The binder covers a mostly helical surface of Mini-ribonuclease 3 from Eubacteriales, where nonpolar side chains and a short loop lie among charged and polar residues. It is a helical minibinder of 87 residues that meets the target mainly through its second and fifth helices.

Target sequence: MLTQSYPDLSARADEYNGLTLAYLGDAVYELAVRERLLAGGAVASGKLHALATGLVSAAAQSDALERIAPVLTEQENAVYHRGRNCKTLGAKSRDPVTHSRATGVEALFGYLYLKGETQRIGQLMDLIMEGEKRE

Starting binder: EPEYVRRLRRWIRRGGPRRLRMYKRPLRVMIEQARAAGLEHKTPAHRLTDAEIDRLSVDEVVEAMVAVNPEGARLAAEYAREAEEQQ

Backbone model:
Amino acid sequence: MLTQSYPDLSARADEYNGLTLAYLGDAVYELAVRERLLAGGAVASGKLHALATGLVSAAAQSDALERIAPVLTEQENAVYHRGRNCKTLGAKSRDPVTHSRATGVEALFGYLYLKGETQRIGQLMDLIMEGEKRE
Amino acid sequence: EPEYVRRLRRWIRRGGPRRLRMYKRPLRVMIEQARAAGLEHKTPAHRLTDAEIDRLSVDEVVEAMVAVNPEGARLAAEYAREAEEQQ
Repeated sequence: MLTQSYPDLSARADEYNGLTLAYLGDAVYELAVRERLLAGGAVASGKLHALATGLVSAAAQSDALERIAPVLTEQENAVYHRGRNCKTLGAKSRDPVTHSRATGVEALFGYLYLKGETQRIGQLMDLIMEGEKRE
Repeated sequence: EPEYVRRLRRWIRRGGPRRLRMYKRPLRVMIEQARAAGLEHKTPAHRLTDAEIDRLSVDEVVEAMVAVNPEGARLAAEYAREAEEQQ
């Protein structure tokens, strides 16, 4: 667990705003996706980047909410909303709702990572990626 | 029954078999969470097996979600409403 070297970050996870959590969550989400692409078996290395890019897009992250919403705890939902409700520099986006939802998802994953909830991250990511590996 | 339950049922039904399957796995996780909390004998929905879940209709999935975790079902309905606003 990378945050074990930075215990102050874990202790302050509830103090960060949604954009700060999403900053970290962007990397966490992508790492979780890439791990699962490798675990899924023989995929040519040249295709891994394209597959990961499609799965971490704002649209894909926004769609992920349907798969995980039923199992989010009240705290996890609150963290999602901290990210979703933040005003971003991307307010000029052509699809601001999709970007806000993606930011909320990233904030959730950043928060879980700071709290050391590795098993929870895996559980949520398994729900998100079920069926997405077909084709 | 509450408005969000009707909204969730309509959302799942409109998405056909693919959307129905998409909600069956979260239902399994809801039941697992309830088992970890010692609630496995609270209702028949709490005791559903994976095989039984795979055979559930839209109405039965929604009913089970509401029985096992009404707050989770409400959140799912809220996020479904947000998704409809995106088109």

All structures and binding outcomes here are computational predictions, not measurements. Each round made one swap in the reference, meaning the best design so far, and was judged against it.

## Round 1: G72I

G72I, in the binder's fifth helix, gave a predicted loss. Gly72 had lightly touched target Ala69 and Pro70, and with isoleucine the binder could no longer be placed reliably. A branched side chain probably did not fit where the helices came so close.

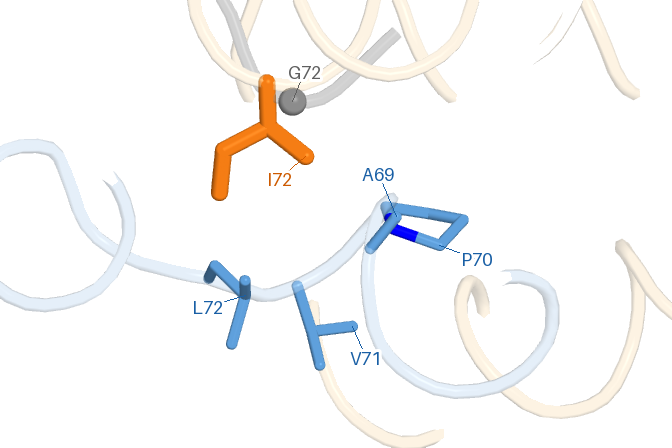
G72I, with the old residue in gray, the new one in orange and target Ala69, Pro70, Val71 and Leu72 in blue. Dashes in these pictures mark polar contacts in a single prediction; only those that persist from model to model count as bonds in the text.

## Round 2: M30W

Swapping in tryptophan on the second helix, M30W, also brought a predicted loss. Binder Met30 had rested against target Pro70, whereas the variant had no dependable bound structure. The rigid indole may have been too bulky for a space that suited flexible methionine.

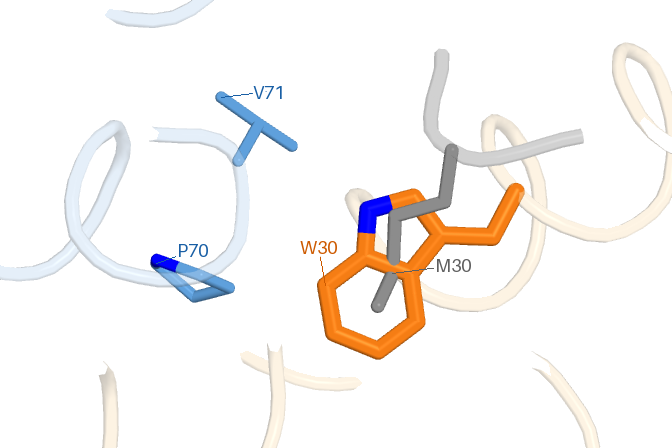
M30W beside target Pro70 and Val71.

## Round 3: L75N

L75N, in the fifth helix, produced a predicted gain and became the reference. Leucine had pressed against target Asn77, while asparagine made only light contact with target Ala69, Leu72 and Asn77. An amide may suit this partly polar spot better than a hydrocarbon. Other changes could also have mattered: binder Pro26 settled against target Arg67 and binder Tyr79 against target His81, though binder Gln86 lost its hydrogen bond to target Ser62.

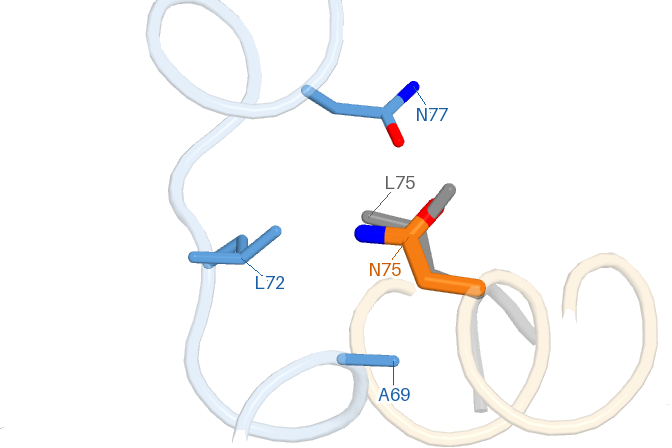
L75N with target Ala69, Leu72 and Asn77.

## Round 4: Q33S

Predicted binding held about level with Q33S in the second helix, and the swap was not kept. Glutamine had grazed target Val71, Arg120 and Gln123, of which the shorter serine reached only Gln123. Binder Tyr23 gained a hydrogen bond to target Glu66, while binder Glu82 lost one to target Tyr80 and binder Pro26 left target Arg67, so the changes may have offset each other.

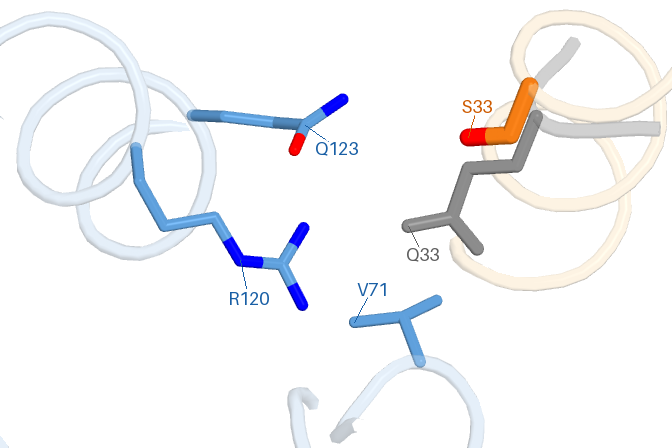
Q33S near target Val71, Arg120 and Gln123.

## Round 5: G72V

A large predicted loss followed G72V in the fifth helix. Glycine's close approach to target Ala69 and Pro70 gave way to an uncertain complex. Valine is smaller than isoleucine, which suggests that even a modest side chain crowded this spot.

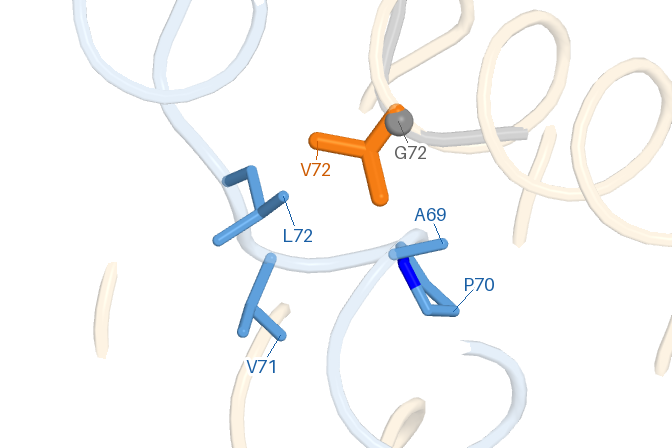
G72V laid onto the earlier design's pose, with target Ala69 through Leu72.

## Round 6: A76K

A76K, one turn further along that helix, caused a large predicted loss. The methyl group of binder Ala76 had sat against target Pro70, and no trustworthy arrangement emerged with lysine. A long, charged side chain was probably hard to bury in so snug a nonpolar contact.

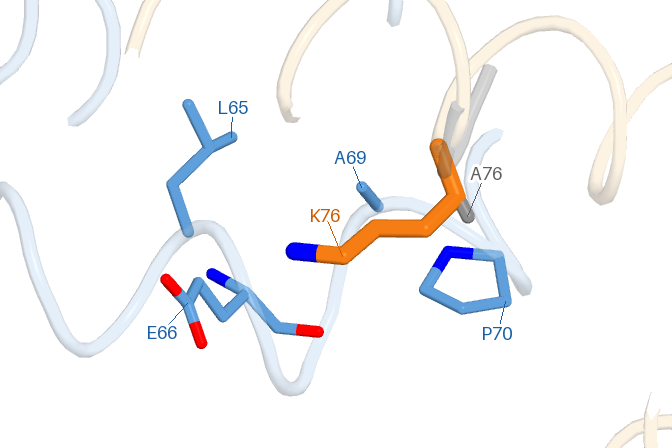
A76K among target Leu65, Glu66, Ala69 and Pro70.

## Round 7: G72Y

With G72Y, the predicted loss was again large. Where glycine had skimmed target Ala69 and Pro70, tyrosine left the binder's position unresolved. An aromatic ring there would presumably force the helices apart.

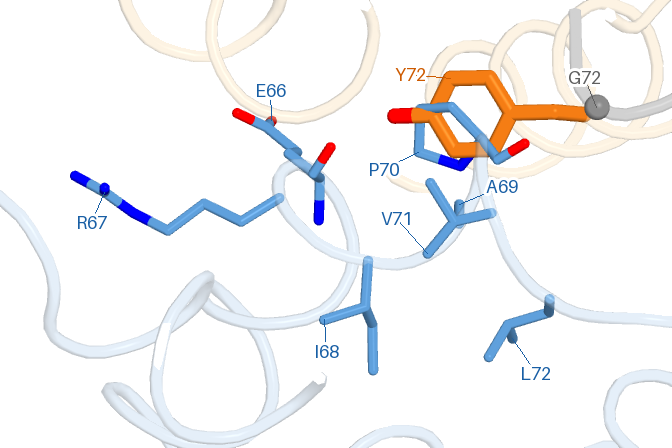
G72Y superimposed on the earlier design's pose, with target Glu66 through Leu72.

## Round 8: Q87R

Q87R, at the binder's C-terminus, made no appreciable difference to the prediction and was set aside. Neither glutamine nor arginine kept a lasting contact with the target, so the added charge apparently found no partner.

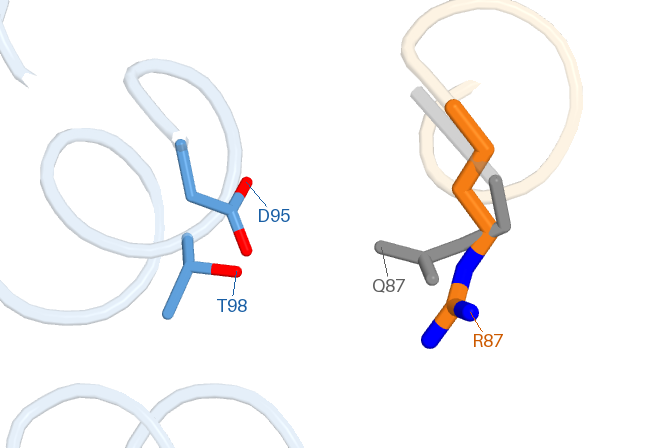
Q87R with target Asp95 and Thr98.

## Round 9: E71Q

Early in the fifth helix, E71Q yielded neither a predicted gain nor a loss. Binder Glu71 had been close to the like-charged target Glu74, and neutral glutamine lay against that residue instead. Removing a repulsion might be expected to help, but this one perhaps cost little. The reference kept its glutamate.

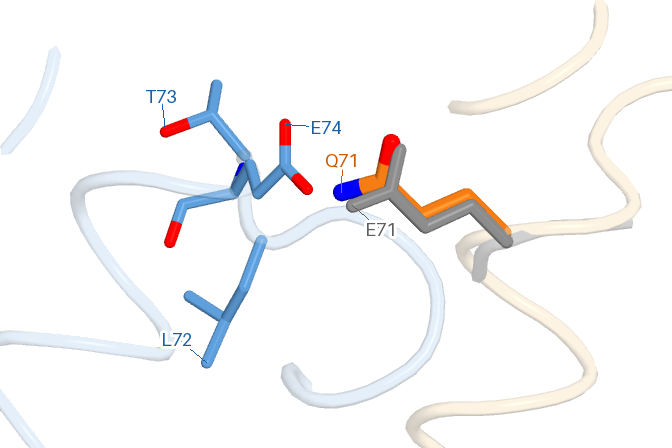
E71Q beside target Leu72, Thr73 and Glu74.

## Round 10: M65V

M65V, in the fourth helix, left the prediction about even and was not carried forward. Methionine had reached target Pro70, but the shorter valine made no consistent contact. Hydrogen bonds appeared from binder Gln33, Asn69 and Gln86 to target Arg120, the Pro70 backbone and Arg101, respectively, while binder Pro26 and Tyr79 lost contacts. The interface seemed able to compensate for the missing methionine.

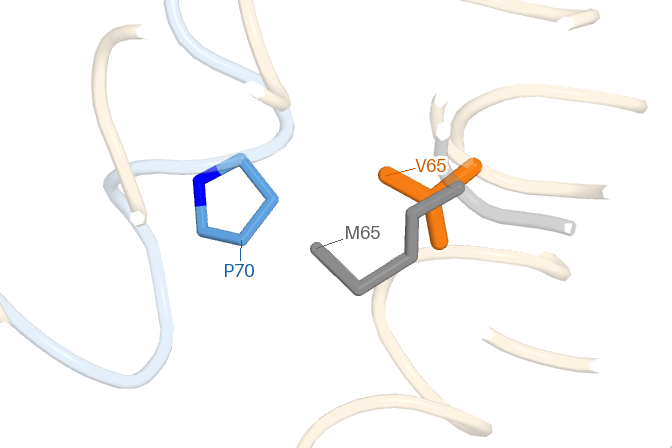
M65V and target Pro70.

## Round 11: E71N

The prediction was essentially unchanged by E71N, so the reference stood. Asparagine removed the negative charge near target Glu74 but formed no stable contact of its own, another hint that the repulsion was unimportant.

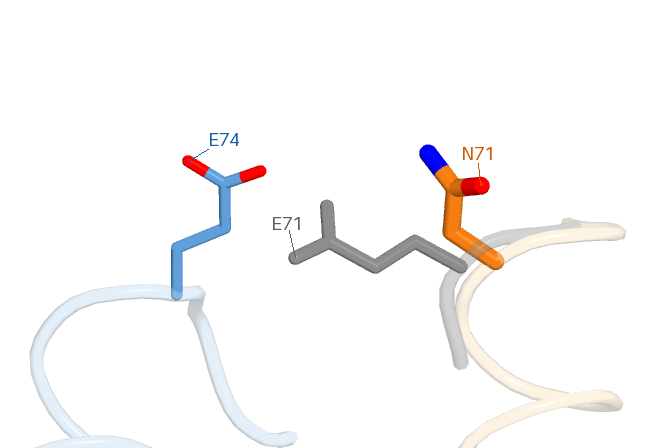
E71N and target Glu74.

## Round 12: N69M

N69M, in the loop before the binder's fifth helix, led to a large predicted loss. Asn69 had only brushed target Pro70, yet the methionine variant could not be positioned with confidence. That faint contact does not explain so large an effect.

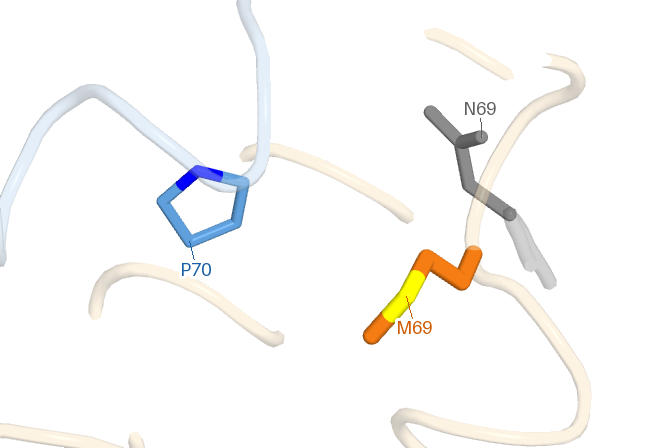
N69M overlaid on the earlier design's pose, next to target Pro70.

## Round 13: G72M

G72M came out as a predicted loss. The light contact of binder Gly72 with target Ala69 and Pro70 was again replaced by an unreliable complex. Methionine is unbranched and flexible, so the likely obstacle was bulk itself, whatever its shape.

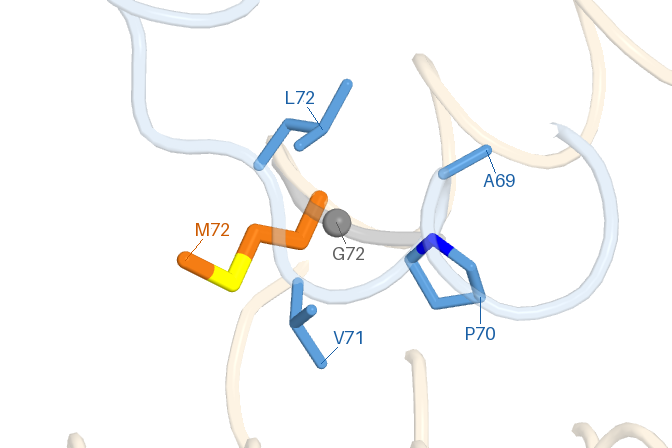
G72M with target Ala69, Pro70, Val71 and Leu72.

## Round 14: A76L

For A76L in the fifth helix, the result was a predicted loss. Alanine had fitted against target Pro70, but leucine gave no convincing binding mode. Since nonpolar leucine and charged lysine both fared poorly, size was probably the shared problem.

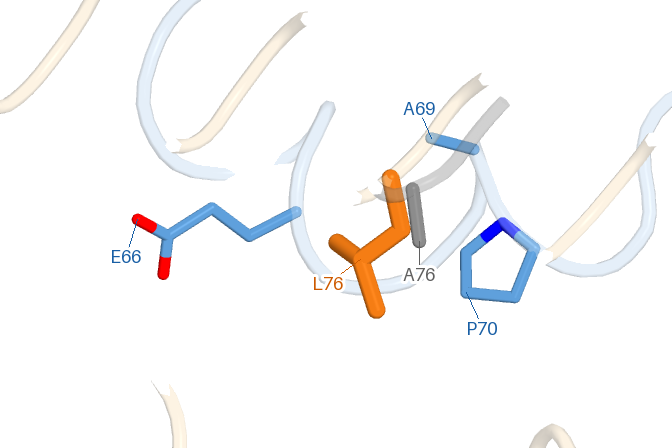
A76L near target Glu66, Ala69 and Pro70.

## Round 15: E71K

Reversing a charge with E71K had little predicted effect, and the swap was dropped. Lysine could in principle have paired with target Glu74, but it held no persistent contact. Binder Asn75 gained a hydrogen bond to the backbone of target Ala69, and binder Tyr79 met target Asn77, without a net benefit.

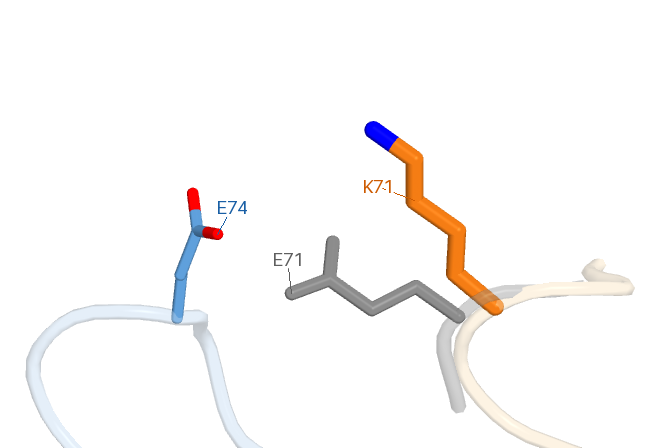
E71K and target Glu74.

## Round 16: N69Y

N69Y, in the loop before the fifth helix, delivered a large predicted gain and joined L75N in the reference. In place of asparagine's glancing contact with target Pro70, tyrosine lay against target Leu72 and hydrogen-bonded to its backbone. A rigid ring with a hydroxyl can do both jobs, which may be why it helped where methionine hurt.

The wider interface shifted too. Binder Tyr23 formed a hydrogen bond to target Glu66, and binder Gln33 bonded to target Arg120 and the Val71 backbone. Binder Pro26 drew away from target Arg67, and binder Tyr79 from target Leu72 and His81.

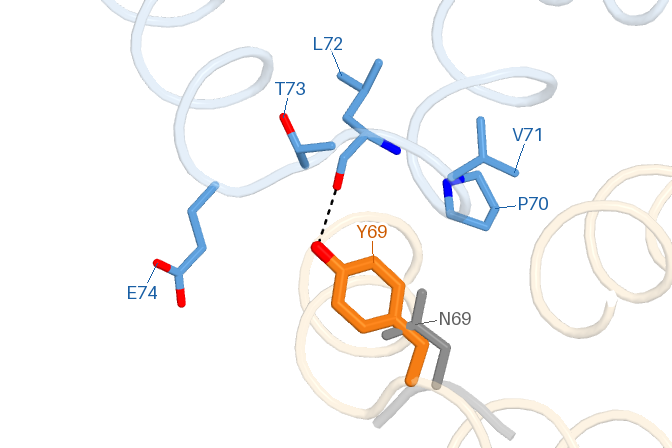
N69Y alongside target Pro70 through Glu74.

## Round 17: P26L

P26L, in the second helix, was predicted to bind about as well as the reference and was not adopted. Proline had leaned on target Pro70, and leucine extended that contact to target Arg67 and Leu127. Binder Arg25 also reached target Leu127. Covering more surface here brought no evident advantage.

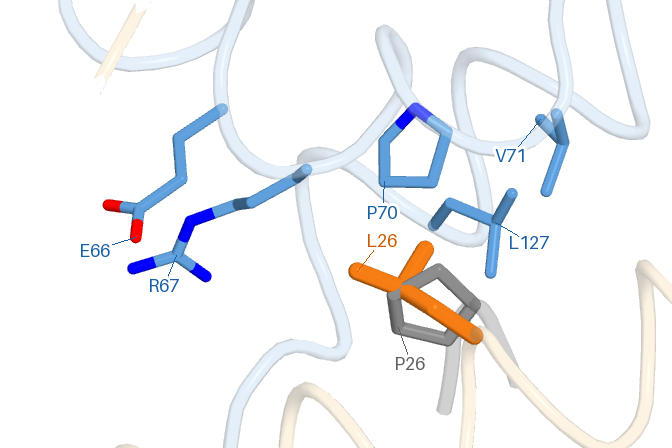
P26L among target Glu66, Arg67, Pro70, Val71 and Leu127.

## Round 18: E78R

E78R, in the fifth helix, registered a predicted loss. Glutamate had hydrogen-bonded to target His81, whereas arginine only skirted target Asn77 and His81. Binder Asn75 also lost its hydrogen bond to target Asn77. Replacing an acceptor with a long, positively charged donor probably upset this small polar network.

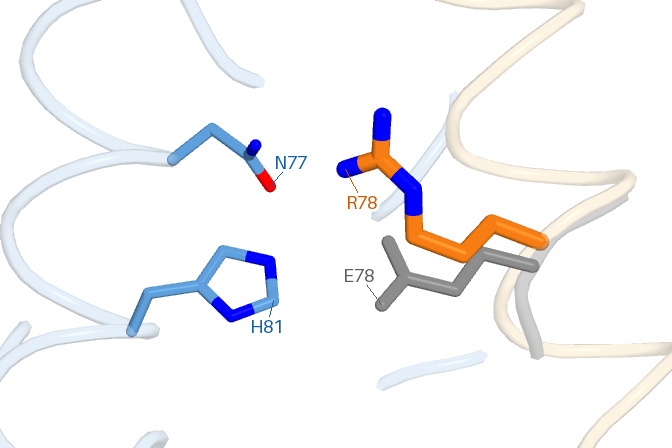
E78R beside target Asn77 and His81.

## The final design

The best design carried L75N/N69Y, a large predicted gain over the start.

Final binder: EPEYVRRLRRWIRRGGPRRLRMYKRPLRVMIEQARAAGLEHKTPAHRLTDAEIDRLSVDEVVEAMVAVYPEGARNAAEYAREAEEQQ

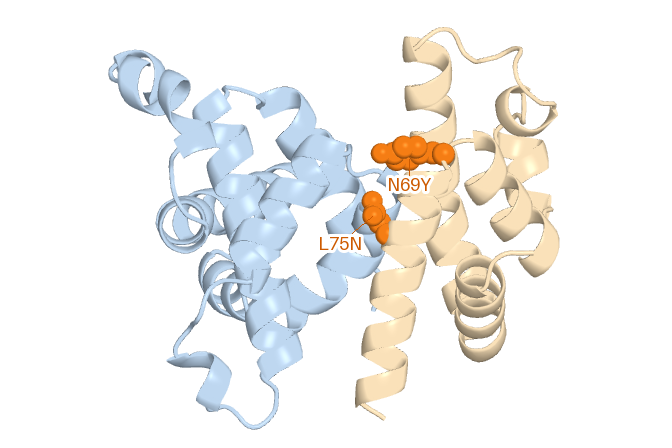
The whole final complex, with the target in pale blue, the binder in pale orange and the side chains changed by L75N/N69Y as orange spheres.

## What this target wants

The predictions favored a close nonpolar fit around target Pro70, supplied by binder Pro26, Met30 and Met65, with binder Val29 against target Val71 and Leu127. Nearby, they favored the smallest residues at binder Gly72 and Ala76, where every larger replacement tried gave a predicted loss.

Both predicted gains came from side chains that could combine surface contact with hydrogen bonding. In the final model, binder Tyr69 engaged target Leu72 and its backbone, and binder Asn75 bonded to target Asn77 and the Ala69 backbone. Binder Tyr79 lay against target Leu65, Glu66 and Arg101. Further out, binder Glu78 bonded to target His81, and salt bridges joined binder Glu82 to target Arg84 and Arg101 and binder Arg25 to target Glu130, though no swap tested those bridges.

Besides bulk at binder positions 72 and 76, the predictions disfavored tryptophan at 30, methionine at 69 and arginine at 78. They were largely indifferent to the swaps tried at 26, 33, 65, 71 and 87.